The target is a DUF3347 domain-containing protein from Flavobacteriaceae: MRKTILTFLFVTCCISMNAQSTIDRATIKSSPDQVAEFCMEDIKLLSENFNQITDKQVKALYNLFEIKYTALSKDLTEKELTDLTNSIKERTKIVLGDDLYIEVSQNQDLFYRITGLAYLAQE

The starting antibody Fv, with heavy (HC) and light (LC) chains each numbered sequentially: VH: QVQLVQSGAEVQKPGASVKVSCKASGYNFRDAAMNWVRQATGQGLEWMGWMEEVIDQEGYAQKFQGRVTLTRNTSISTAYMELTSLRSEDTAVYYCATPPLKFGFSILLLGYWGQGTLVTVSS VL: DIQLTQSPSSLSASVGDSVTITCRASQGIGNELAWYQQRPGKVPEVLIYAASNLQSGVPSRFSGSGSGTDFTLTISSLQPEDVATYYCQKYDSTSATFGQGTRLEIK

All structures and binding changes here are computed predictions, not measurements.

## Trial 1: Threonine in CDR-L3

Does LC S93->T help or hinder predicted binding? Neither, really. Serine only grazes target E90, and threonine rests against it more fully, but the starting design remains the incumbent.

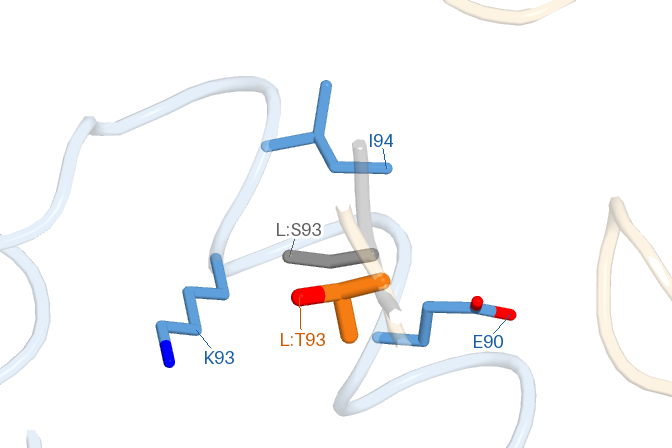
LC S93->T near target E90, K93 and I94, with the old side chain gray, the new one orange and the target's residues blue. The close-ups each come from a single predicted structure, whose polar contacts are dashed; a bond that most other predictions lack is treated as absent in the text.

## Trial 2: Lysine in CDR-L3

How is LC S93->K expected to compare with the incumbent? About the same. Lysine could pair with target E90, but it merely brushes that acid, as serine does, and forms no salt bridge.

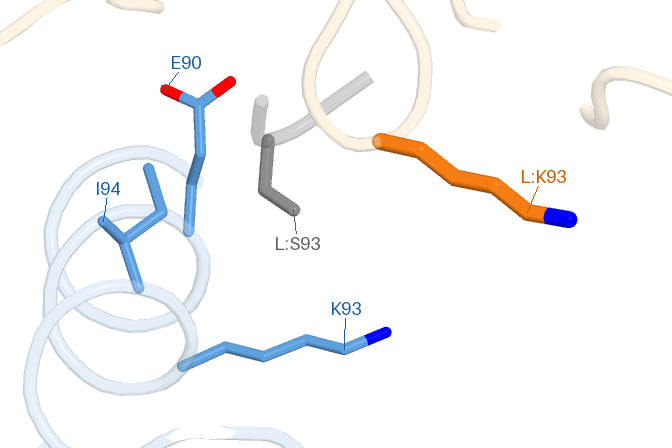
LC S93->K near target E90, K93 and I94.

## Trial 3: Neighbors in CDR-H3

Is predicted binding worse or better with HC F105->N + S106->T? Better, and this becomes the incumbent. HC N105 gives up the ring's contact with target D83 but keeps the backbone hydrogen bonds to S87 and R91. HC T106 loses serine's hydrogen bond to target E90, while HC F103 gains contact with target A71. These contacts don't clearly explain the gain.

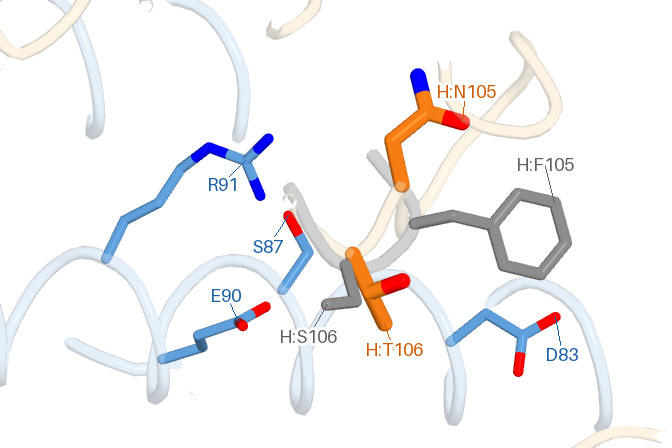
HC F105->N + S106->T with target D83, S87, E90 and R91.

## Trial 4: Two heavy-chain loops

Is HC V54->A + G104->R + I107->Y predicted to bind more poorly than the incumbent? Yes. In CDR-H2, alanine keeps the backbone hydrogen bond to target N63 but loses valine's packing on N63 and I67. In CDR-H3, tyrosine loses most of isoleucine's contact with target E90 and R91. HC R104 adds a backbone hydrogen bond to target R91, but HC N105 loses one. Looser packing is a plausible cause.

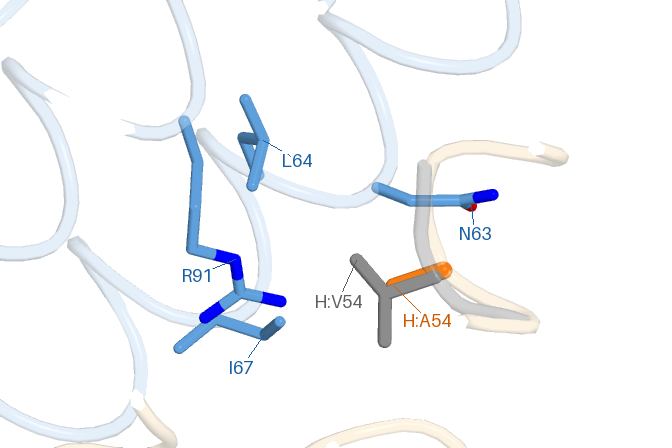
HC V54->A with target N63, L64, I67 and R91.

## Trial 5: An acid in CDR-H2

What is the predicted verdict on HC Q57->E? No real change. The two side chains are similar in shape and both lie against target I94, so the added charge seems to matter little.

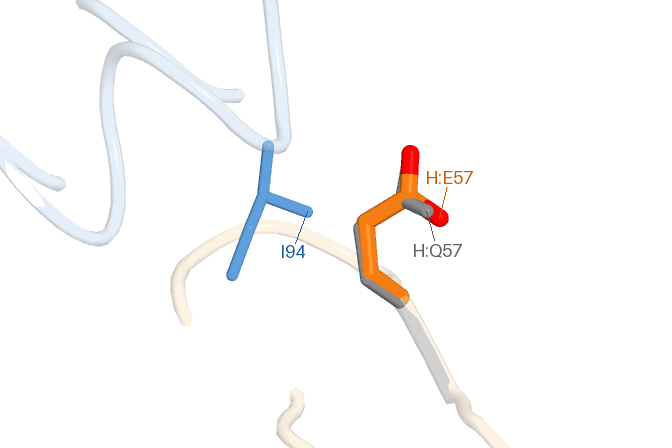
HC Q57->E beside target I94.

## Trial 6: Across both chains

Where is HC D31->E + HC T106->M + LC Y49->S expected to land? Level with the incumbent, which stays. In CDR-H1, HC E31 packs against target I67 and makes a backbone hydrogen bond to R91, and HC M106 makes one to target E90. In the LC framework, serine loses tyrosine's hydrogen bond and packing with target K79. Gains and losses may cancel.

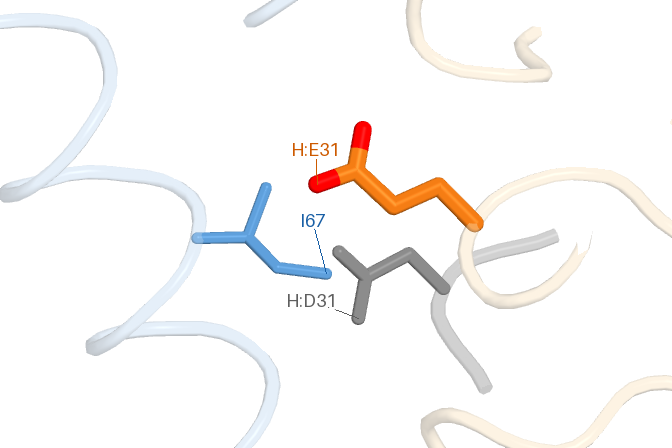
HC D31->E beside target I67.

## Trial 7: Hydroxyls in CDR-H3

Does modelled binding rise or fall with HC F103->Y + N105->Y + T106->S? It holds steady, so the incumbent stays. HC Y103 still lies against target A71, K74 and L76, trading contact with E80 for a hydrogen bond to K74. HC S106 restores the hydrogen bond to target E90. HC Y105 keeps the same backbone bonds as asparagine, which need no particular side chain.

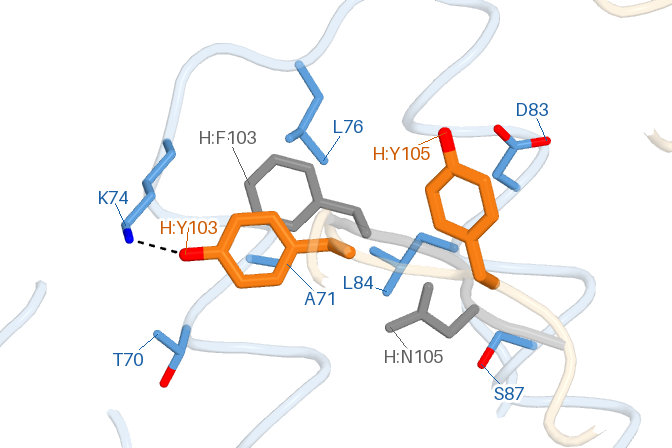
HC F103->Y + N105->Y with target A71, K74, L76, D83 and S87.

## Trial 8: A shorter acid

Should we expect HC E52->D to weaken binding? No, predicted binding improves, making this the incumbent. Aspartate keeps the salt bridge from CDR-H2 to target R91 but no longer packs against it. HC V54 now touches target L64 and R91, and HC D31 gains a backbone hydrogen bond to R91, although HC N105 loses its own. The shorter acid may let its neighbors settle closer.

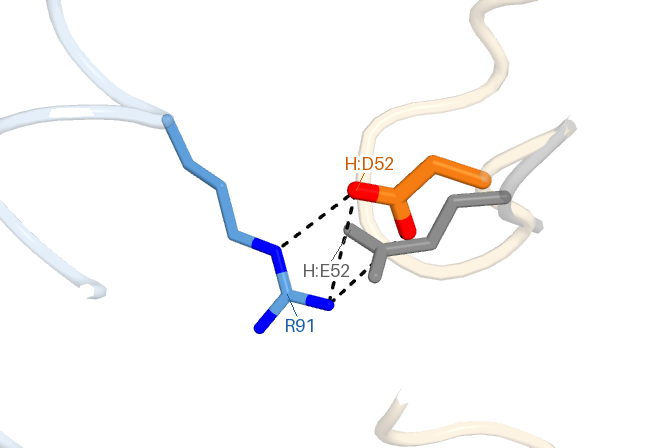
HC E52->D beside target R91.

## Trial 9: Three loops

Is HC D52->S + HC I107->F + LC D92->E a predicted help or hindrance? A major hindrance. Serine loses the salt bridge to target R91. Phenylalanine touches target R91 and I94 but loses isoleucine's packing and backbone hydrogen bond with E90. LC E92 makes no lasting contact, and LC E32 ends up near target E90, acid against acid. Several of these changes could contribute.

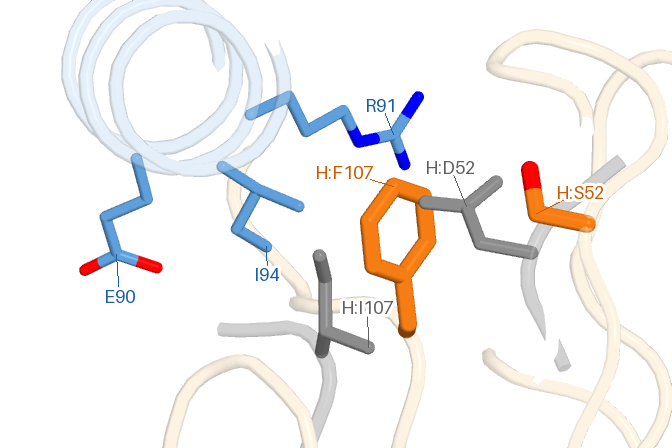
HC I107->F + D52->S with target E90, R91 and I94.

## Trial 10: Alanine in CDR-H2

How does HC D52->A alone compare with the incumbent? Predicted binding is far weaker. The salt bridge to target R91 disappears, HC V54 loses contact with R91, and HC I55 shifts from target A60 to L64. This lone substitution suggests that the acid both anchors the arginine and positions the loop.

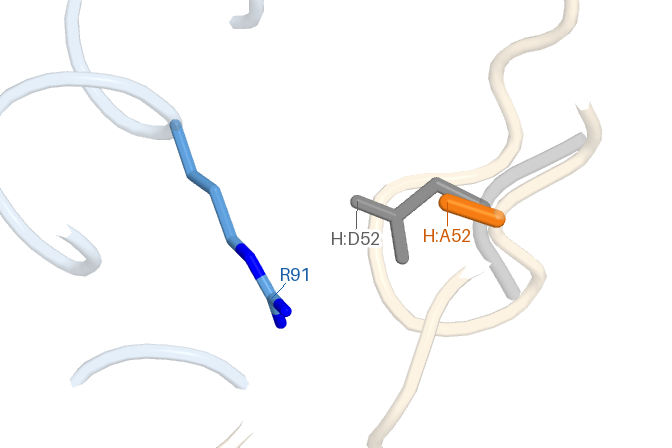
HC D52->A beside target R91.

## Trial 11: CDR-H1 and CDR-L3

Is binding expected to be worse or better with HC R30->I + HC A32->V + LC S93->Y? Much worse. Isoleucine removes the salt bridge to target E66, valine loses alanine's faint touch on R91, and HC F103 loses contacts with target L84 and S87. LC Y93 packs against target E90, K93 and I94 and hydrogen bonds to K93, apparently too little to compensate.

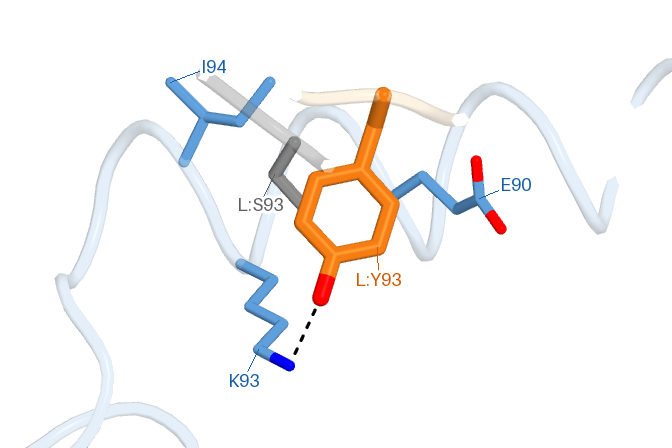
LC S93->Y with target E90, K93 and I94.

## Trial 12: Two bases and a proline

Does HC D31->R + L101->P + F103->K lower predicted binding? Yes, sharply. HC R31 still meets target I67 but loses the backbone hydrogen bond to R91, and proline loses leucine's contact with D83. HC F103 covers target A71, L76, E80, D83 and L84, whereas lysine only skims K79 and D83. A flexible, charged chain is probably a poor replacement for that broad ring.

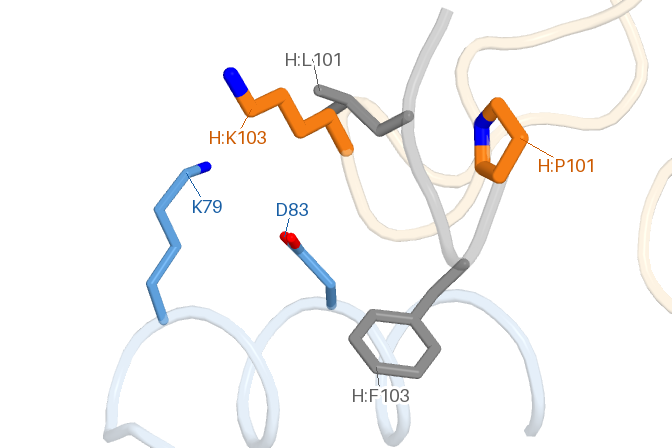
HC F103->K + L101->P with target K79 and D83, the old binder laid onto the new pose.

## Trial 13: Rings in CDR-H2

What is the predicted verdict on HC D52->H + V54->P? A large setback. Histidine packs against target R91 and hydrogen bonds to it, but offers no negative charge. Proline keeps the backbone hydrogen bond to target N63 while losing valine's packing on N63, L64, I67 and R91. Either loss could be responsible.

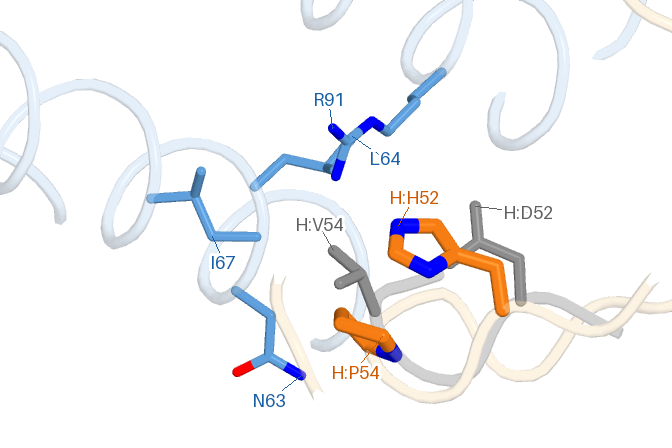
HC V54->P + D52->H with target N63, L64, I67 and R91.

## Trial 14: Both sides of CDR-H3

How is HC K102->V + I107->Y expected to fare against the incumbent? Worse. Valine cannot replace lysine's salt bridge to target E80. Tyrosine lies against target E90, R91 and I94 but lacks the backbone hydrogen bond to E90. The added bulk apparently does not make up for the lost polar contacts.

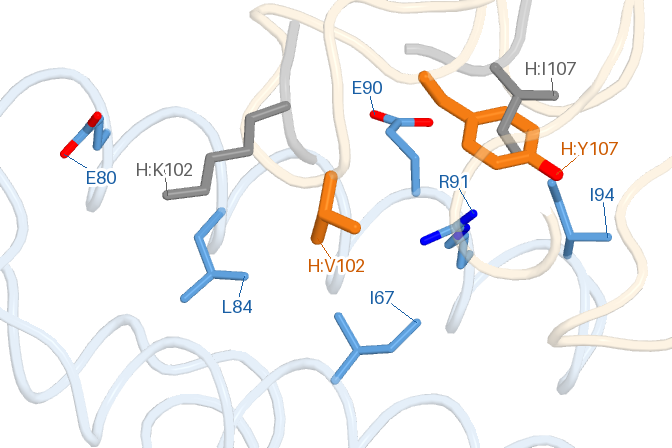
HC I107->Y + K102->V with target E80, E90, R91 and I94.

## Trial 15: CDR-H3 and CDR-L3

Is predicted binding weaker or stronger with HC T106->Y + HC L110->M + LC S93->G? Stronger, giving a new incumbent. Where threonine barely reaches target E90, tyrosine packs against N86 and E90 and hydrogen bonds to N86. HC N105 also gains a hydrogen bond to the backbone of target D83. HC position 110 makes no lasting contact either way, and LC G93 loosens contact with target I94. Tyrosine is the likeliest contributor, though it is not tested alone.

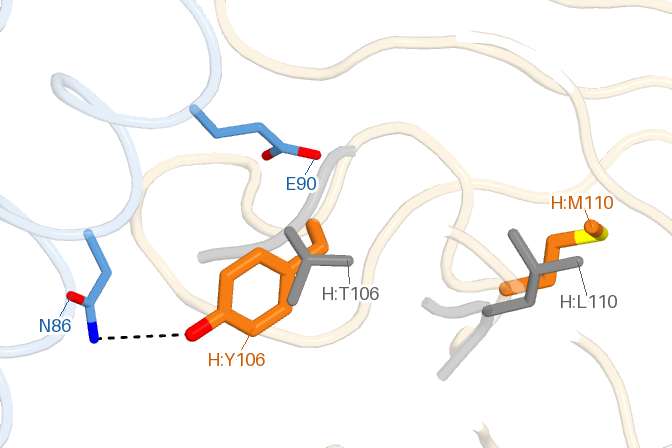
HC T106->Y + L110->M with target N86 and E90.

## Trial 16: Larger aromatics

Is HC I55->W + F103->Y expected to bind more poorly? Yes, far more poorly, and no reliable pose emerges. In the incumbent, HC I55 nestles against target A60, R91, I94 and V95, where tryptophan may be too large. HC F103->Y is tolerated in trial 7, which casts suspicion on tryptophan, though the background differs and there are no new contacts to check.

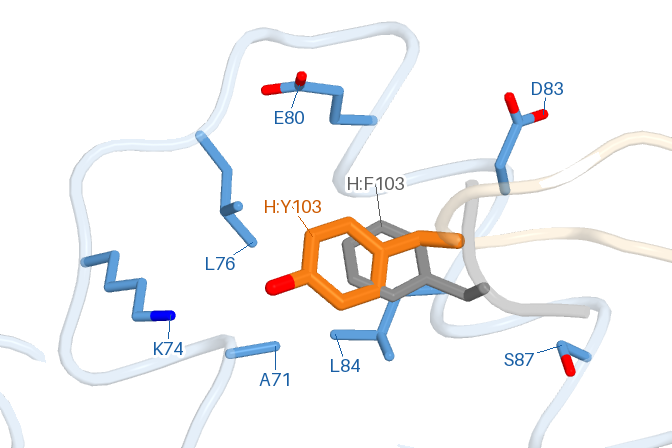
HC F103->Y with target A71, K74, L76, E80, D83, L84 and S87.

## What this target wants

The best design comes from trial 15 and carries HC E52->D + F105->N + S106->Y + L110->M with LC S93->G. It is predicted to bind far better than the start, with a confidently modelled interface: VH: QVQLVQSGAEVQKPGASVKVSCKASGYNFRDAAMNWVRQATGQGLEWMGWMDEVIDQEGYAQKFQGRVTLTRNTSISTAYMELTSLRSEDTAVYYCATPPLKFGNYILLMGYWGQGTLVTVSS VL: DIQLTQSPSSLSASVGDSVTITCRASQGIGNELAWYQQRPGKVPEVLIYAASNLQSGVPSRFSGSGSGTDFTLTISSLQPEDVATYYCQKYDGTSATFGQGTRLEIK

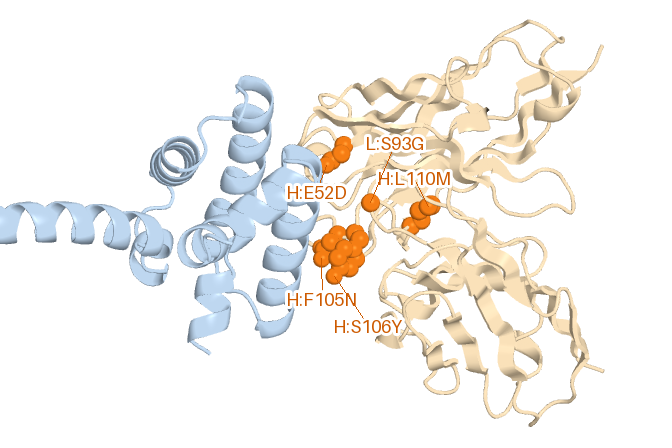
The whole final complex, with the target pale blue, the binder pale orange and side chains that differ from the start as orange spheres.

The predictions favor an interface carried by the heavy-chain loops and centered on target R91. The clearest preference is for an acid at HC 52 to pair with that arginine, with aspartate ahead of glutamate. They also favor keeping HC R30 opposite target E66 and HC K102 opposite target E80, though those are only replaced alongside other substitutions.

Around these charges, the favored side chains are branched and nonpolar at HC 54, 55 and 107, against the target helices bearing I67 and I94, and aromatic at HC 103, over target A71 and L84. The best design adds asparagine at HC 105 and a tyrosine at HC 106 that reaches target N86. HC 57 and LC 93 appear more forgiving.

The predictions argue most firmly against removing the charge at HC 52. On the weaker evidence of combined substitutions, they also discourage alanine or proline at HC 54, tryptophan at HC 55, lysine at HC 103 and aromatic rings at HC 107.